# Side-chain replacements in a nanobody against a mycobacterial phasin domain

A helical surface lined with carboxylates and histidines poses an awkward chemical problem: a binder has to repay the cost of stripping water from polar groups while still finding something to pack against. That was the situation on this Phasin domain-containing protein from Mycobacterium.

Target sequence: MTRGAEERTPPSQPTLSSITAMQQWWSATQDDFNDMQKSAGDVQQAMTIFRPGALAAACQQVHDSAEVGLQSHLPSPDAELTAEIHAAIEDYHSAAHMCLAVAAGSPVDYDGEFLSSMSQADKHLRAARDIVKRTLSSI

Starting nanobody (VHH): QVQLVESGGGLVRTGGSLRLSCAASGSISSDIIMKWYRQAPGLQREWIATIFPSGRTRYASSVEGRFTGSRENEETVYLYLNNLEPEDTAVYYCEVLDYSTGESYWGQGTQVTVSS

Predicted structure:
């Protein structure tokens, strides 16, 4: 819920003020991006070695990196960036729920759905990082 | 404590369309994911669509471009099935995931039959 802001879409080229806003936002956010990527990688490793307790912990970390880490920085200064991060969060959250269910012994076969969710989340997170890079490289 | 009711299935010719609905009732949080699955005779249940609390959707590749999910409100979603083919014949199920509790609930399904 945005309160009282009448923001216009930025021009196709970033302005100086939008670059400054992005610098400040990225400085506050970058560690949570890195944590999200690490958490996603740890789940892959935990699935390979088939340790249910390690898998549950890794799945929980994916959930927390998305819903506590990344979510806490929304909205971003750029609407497209916000949309990409939000999509990544939703896909990571869905993947985390599926892997927590598997770790708990669910008989439902989520394997294809889980992998698709993780892949799409990663694509959205990379698209988000590209937006930040493009904006900050305009100087 | 959550009940899900799917409806809207039926018999339709190839190339036809249907709208399925899934309505949840009971004690649920507002922060739920609603998913659609289908199961043809002798096959494993197949995920086909996810509708997130935000209204964002994702689709399996087998139905992308033909099926569209939408959220009417926190408790009701639709699945629009377009350009139906005989291979789409299945029982269609709704699943609700409750983020806040981690609980998963399933409906009893609605039959879709696509004839030549």
């Amino acid at each position: 819920m945005t309160r009282g802001a009448e923001e216009r879409t930025p021009p196709s080229q970033p302005t100086l003020s939008s670059i400054t806003a992005m610098q400040q936002w990225w400085s506050a956010t970058q560690d949570d991006f890195n944590d999200m990527q690490k958490s996603a990688g740890d789940v892959q490793q935990a699935m390979t070695i088939f340790r249910p307790g390690a898998l549950a912990a890794a799945c929980q970390q994916v959930h927390d990196s998305a819903e506590v880490g990344l979510q806490s920085h929304l909205p971003s200064p750029d609407a497209e960036l916000t949309a990409e991060i939000h999509a990544a969060i939703e896909d990571y959250h869905s993947a985390a729920h599926m892997c927590l269910a598997v770790a708990a012994g669910s008989p439902v076969d989520y394997d294809g759905e889980f992998l698709s969710s993780m892949s799409q989340a990663d694509k959205h997170l990379r698209a988000a990082r590209d937006i930040v890079k493009r904006t900050l490289s305009s100087i | 404590q959550v009940q899900l009711v799917e409806s809207g299935g039926g018999l339709v010719r190839t190339g036809g369309s249907l709208r399925l609905s899934c309505a949840a009732s009971g004690s649920i949080s507002s922060d739920i994911i609603m998913k659609w699955y289908r199961q043809a005779p002798g096959l494993q249940r197949e995920w086909i669509a996810t509708i997130f609390p935000s209204g964002r959707t994702r689709y399996a590749s087998s139905v992308e471009g033909r099926f569209t999910g939408s959220r009417e409100n926190e408790e009701t979603v639709y699945l629009y099935l377009n350009n139906l083919e005989p291979e789409d014949t299945a029982v269609y199920y709704c699943e609700v995931l409750d983020y806040s509790t981690g609980e998963s609930y399933w409906g009893q399904g609605t039959q879709v039959t696509v004839s030549s």

Every structure here was computed, and every gain or loss is an estimate rather than a measurement. Numbering runs sequentially along each chain, not by an antibody scheme.

In the starting model, binder CDR2 faced target Glu90 and Asp91, CDR3 lay against target His93 and His97, and binder Lys35, Tyr37 and Trp47 met target Glu113. A script chose the replacements, several per round, so individual effects could only be inferred. Replaced residues always belong to the binder.

## Round 1: Ile33Leu/Thr50His/Tyr99Trp/Glu103Lys

When these four went into the binder, predicted affinity rose sharply. In CDR2, Thr50 had only grazed target Glu113, whereas His50 packed against it and formed a hydrogen bond, plausibly because the longer imidazole could reach the carboxylate. In CDR3, Trp99 kept target His93, adding a hydrogen bond, and traded His97 for Glu90. CDR1's Leu33 loosened its contact with target Ser94, and Lys103 made no lasting contact. All four were carried forward.

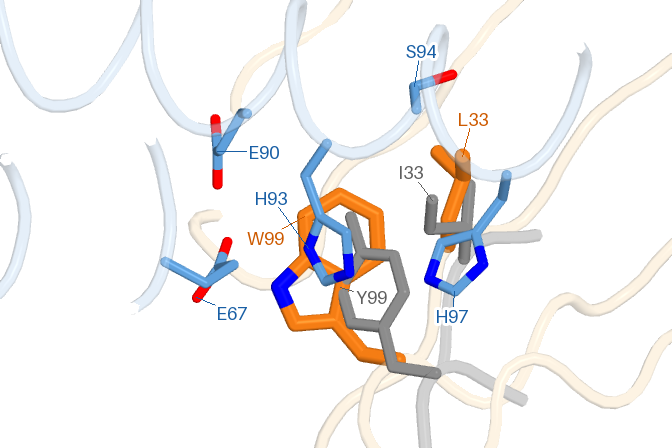
Tyr99Trp and Ile33Leu near target Glu90, His93, Ser94 and His97, with old side chains gray, new ones orange and target residues blue. The close-ups each come from a single predicted structure, whose polar contacts are dashed; the text goes by what most predictions agree on, which may be fewer bonds.

## Round 2: Ser54Tyr/Arg56Ala/Leu97Val/Gly102Arg

Set against the running best, this variant was predicted to bind far worse, and it had no reliable pose. CDR2's Arg56 had formed salt bridges with target Glu90 and Asp91 and a hydrogen bond to the Ala87 backbone, none of which a methyl group can supply. Ser54's hydrogen bonding to Glu90 was also at stake.

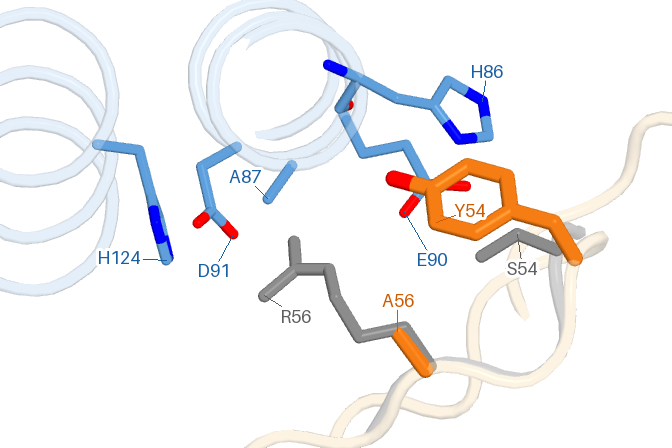
Arg56Ala and Ser54Tyr laid onto the earlier pose, near target Ala87, Glu90 and Asp91.

## Round 3: His50Tyr/Phe52Lys/Leu97Met/Trp99Leu

The way I read the prediction, this set was a large loss for binding. No trustworthy complex emerged. Binder Phe52 and Trp99 had both packed on target Glu90, so removing two rings while enlarging His50 may have spoiled the fit.

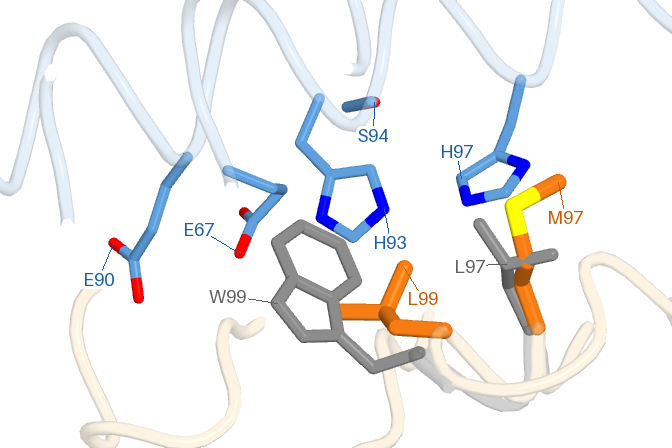
Trp99Leu and Leu97Met laid onto the earlier pose, near target Glu90, His93 and His97.

## Round 4: Phe52Val/Arg56Ile/Arg58Lys/Gly102Asn

These replacements greatly reduced predicted affinity, leaving the pose uncertain. Both CDR2 arginines had formed salt bridges with target Asp91. Lysine preserved one charge, but isoleucine offered the carboxylates no partner, a likely cost.

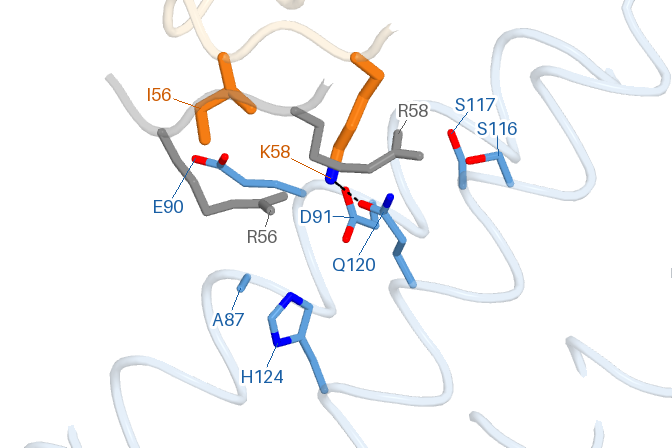
Arg58Lys and Arg56Ile near target Glu90, Asp91, Ser116 and Gln120.

## Round 5: His50Arg/Phe52His/Arg56Lys/Trp99Tyr

The computed binding verdict for this set was much worse, with no dependable pose. Lys56 kept the charge but lacked the flat guanidinium that can donate hydrogen bonds in several directions. Changes opposite target Glu113, Glu90 and His93 could equally have mattered.

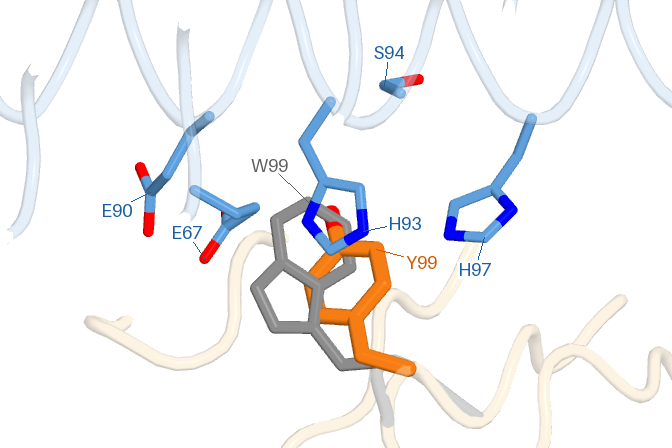
Trp99Tyr laid onto the earlier pose, near target Glu90, His93 and His97.

## Round 6: Leu33Ile/Phe52His/Ser54Arg/Arg58Gln

With these in the binder, predicted affinity fell steeply. Arg54 formed a salt bridge with target Glu90 and a hydrogen bond to His86, His52 still packed on Glu90, and Ile33 regained Ser94. However, Gln58 gave up arginine's bonds to target Asp91, Ser116 and Ser117, and the unchanged binder Trp99 lost Glu90 and His93. Attractive new contacts may have come at the expense of CDR3's seating.

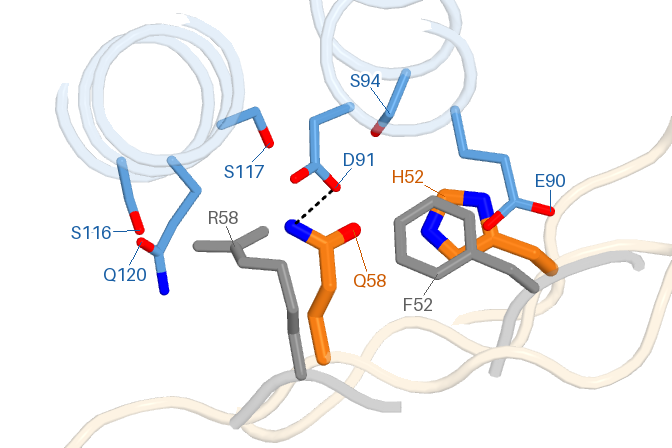
Arg58Gln and Phe52His near target Glu90, Asp91, Ser116 and Ser117.

## Round 7: Phe52Gly/Arg58Thr/Glu95Gln/Leu97Gly

Compared with the running best, this variant's modelled binding was far inferior, and its placement was unresolved. The glycines deleted side chains that had packed on target Glu90 and His97, and probably made both loops floppier.

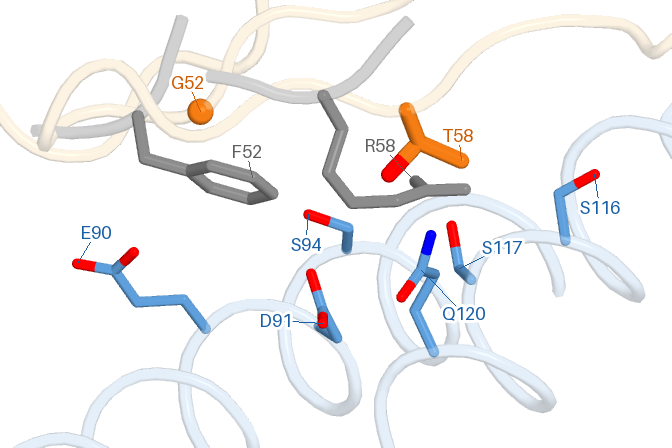
Arg58Thr and Phe52Gly near target Glu90, Asp91 and Ser116.

## Round 8: Pro53Lys/Arg58Thr/Trp99Tyr/Ser104Thr

As I see it, this set was a clear predicted gain. Tyr99 gave up tryptophan's Glu90 contact and hydrogen bond but packed on both target His93 and His97, and binder Trp47 picked up target Ser116. Thr58 merely brushed target Asp91, so Arg58's salt bridge and hydrogen bonds were dispensable here. Lys53 and Thr104 made no persistent contact. The contacts alone do not explain the gain. This became the running best.

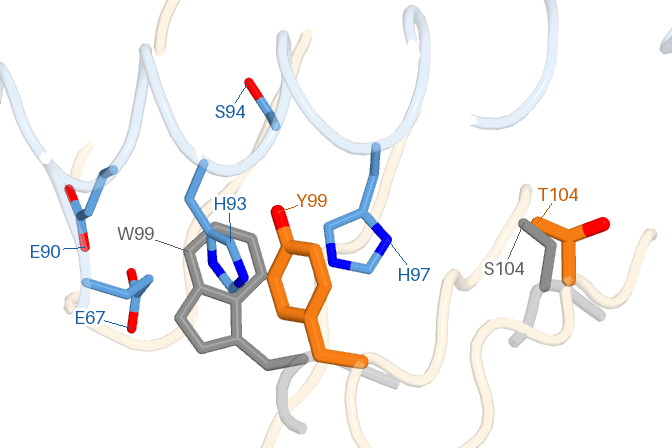
Trp99Tyr and Ser104Thr, with target Glu90, His93 and His97.

## Round 9: Leu33Phe/Ser54Thr/Arg56Lys/Tyr59Asp

These replacements cut predicted affinity heavily, and no convincing pose remained. Lysine again stood in for the arginine spanning target Ala87, Glu90 and Asp91, while Asp59 brought negative charge toward an acidic face. Either could have hurt.

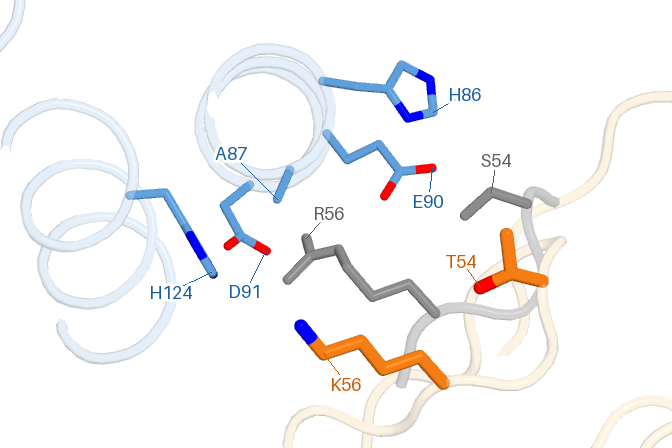
Arg56Lys and Ser54Thr laid onto the earlier pose, near target Ala87, Glu90 and Asp91.

## Round 10: Leu33Phe/Phe52Tyr/Arg56Ser/Tyr99Asn

Here the computed verdict was far weaker binding, without a settled pose. Serine was presumably too short to bridge target Glu90 and Asp91, and asparagine had no ring to lay against His93 and His97.

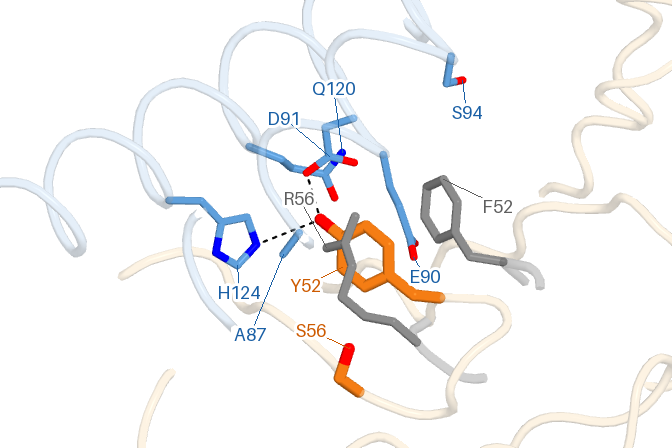
Phe52Tyr and Arg56Ser near target Ala87, Glu90 and Asp91.

## Round 11: Ile32Leu/His50Thr/Lys53Pro/Thr58Arg

When these entered the binder, predicted affinity dropped a long way. Thr50 lost histidine's hydrogen bond and packing with target Glu113. Arg58 reached target Ser116 and Gln120, while binder Trp47 lost Ser116; positions 32 and 53 stayed off the target. Since Pro53 and Arg58 had both been present in round 1's gain, I suspect the missing His50 most.

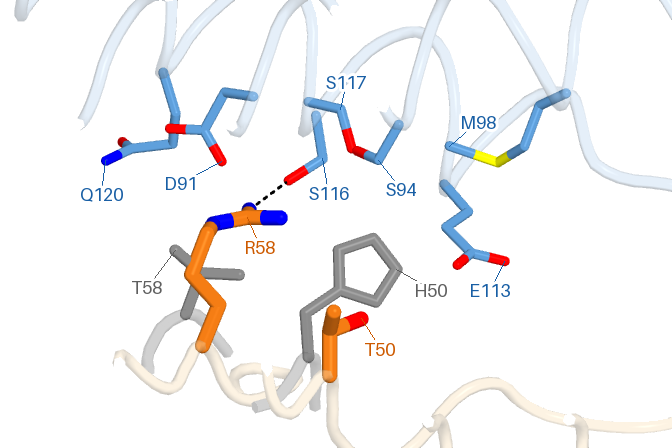
Thr58Arg and His50Thr near target Glu113, Ser116 and Gln120.

## Round 12: His50Tyr/Phe52Ile/Ser54Pro/Tyr99Thr

Against the running best, this variant came out far inferior in predicted binding and could not be placed reliably. Proline removed the hydroxyl that had bonded to target Glu90, threonine removed the ring against His93 and His97, and tyrosine may have been too long opposite Glu113.

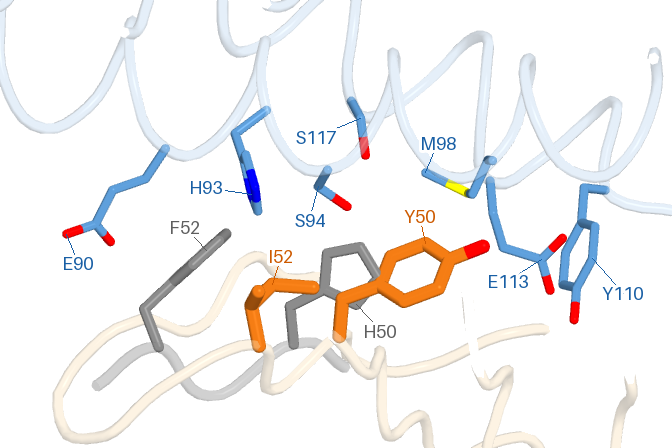
His50Tyr and Phe52Ile near target Glu90, Tyr110 and Glu113.

## Round 13: Leu33Arg/His50Thr/Thr58Lys/Thr104Ser

To my eye, these amounted to a major predicted loss, with no credible pose. Two added positive charges did not make up for whatever was lost, possibly His50's hold on target Glu113. An acidic surface apparently did not welcome cations just anywhere.

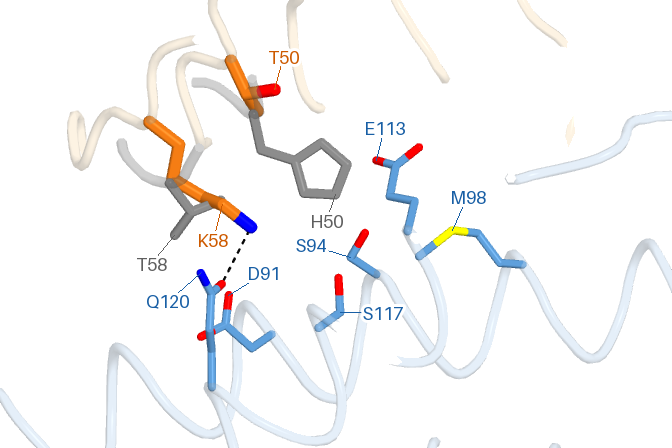
His50Thr and Thr58Lys near target Asp91, Glu113 and Ser117.

## Round 14: Ser54Arg/Arg56Val/Leu97Phe/Tyr99Phe

This combination strongly reduced expected affinity and left the binding geometry undefined. Arg54 had reached target Glu90 in round 6, but here it did not rescue a design lacking Arg56, which had also engaged Asp91 and Ala87.

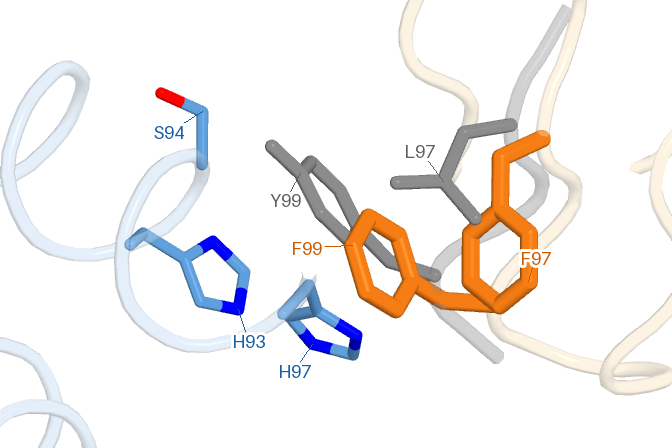
Tyr99Phe and Leu97Phe laid onto the earlier pose, near target His93, Ser94 and His97.

## Round 15: Ser54Thr/Tyr59Asp/Leu97Glu/Tyr99His

The modelled verdict on these four was markedly worse binding. Thr54 kept the hydrogen bond to target Glu90 and added packing on His86, and His99 still lay against His93 and His97. Glu97, though, lost leucine's packing on target His97 and only skimmed Tyr110. That loss, plus two new carboxylates facing an acidic target, seems the likeliest explanation.

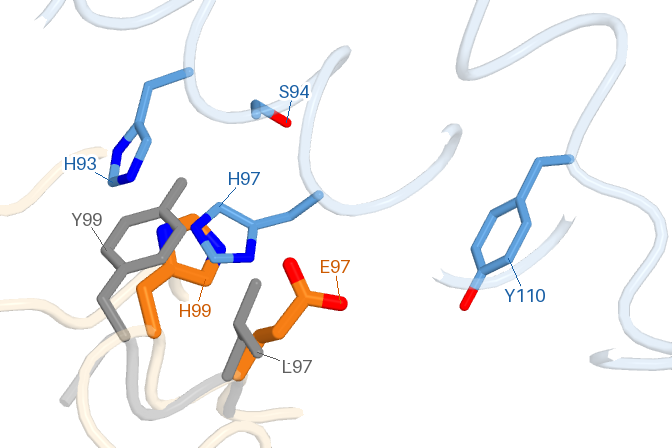
Tyr99His and Leu97Glu near target His93, His97 and Tyr110.

## What the predictions favor on this target

The overall best came from round 8. It carried Ile33Leu/Thr50His/Pro53Lys/Arg58Thr/Glu103Lys/Ser104Thr, had a confidently modelled interface, and was predicted to bind far better than the start.

Final sequence: QVQLVESGGGLVRTGGSLRLSCAASGSISSDILMKWYRQAPGLQREWIAHIFKSGRTTYASSVEGRFTGSRENEETVYLYLNNLEPEDTAVYYCEVLDYSTGKTYWGQGTQVTVSS

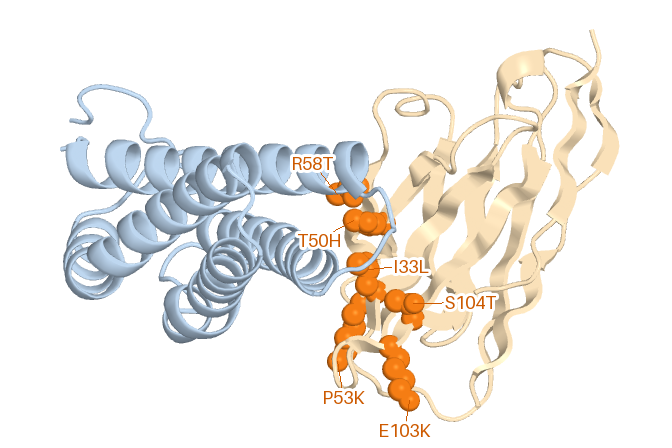
The whole final complex, target pale blue and binder pale orange, with side chains that differ from the start as orange spheres.

The predictions favor surrounding target Glu113 with binder Lys35 for a salt bridge, Tyr37 and His50 for hydrogen bonds, and Trp47 for packing. At target Glu90 and Asp91, they favor Arg56 spanning both acids, with the Phe52 ring and the small Ser54 hydroxyl on Glu90. Target His93 and His97 suited an aromatic at binder position 99, tyrosine in the best design, beside a hydrophobic Leu97. Position 58 did not need arginine.

Every variant that replaced His50, Phe52, Ser54, Arg56 or Leu97 was predicted to be much worse, although none of those replacements was tried alone. The computed results argue against stripping away the packing side chains, adding acids at 59 or 97, or assuming that any positive charge can do Arg56's job.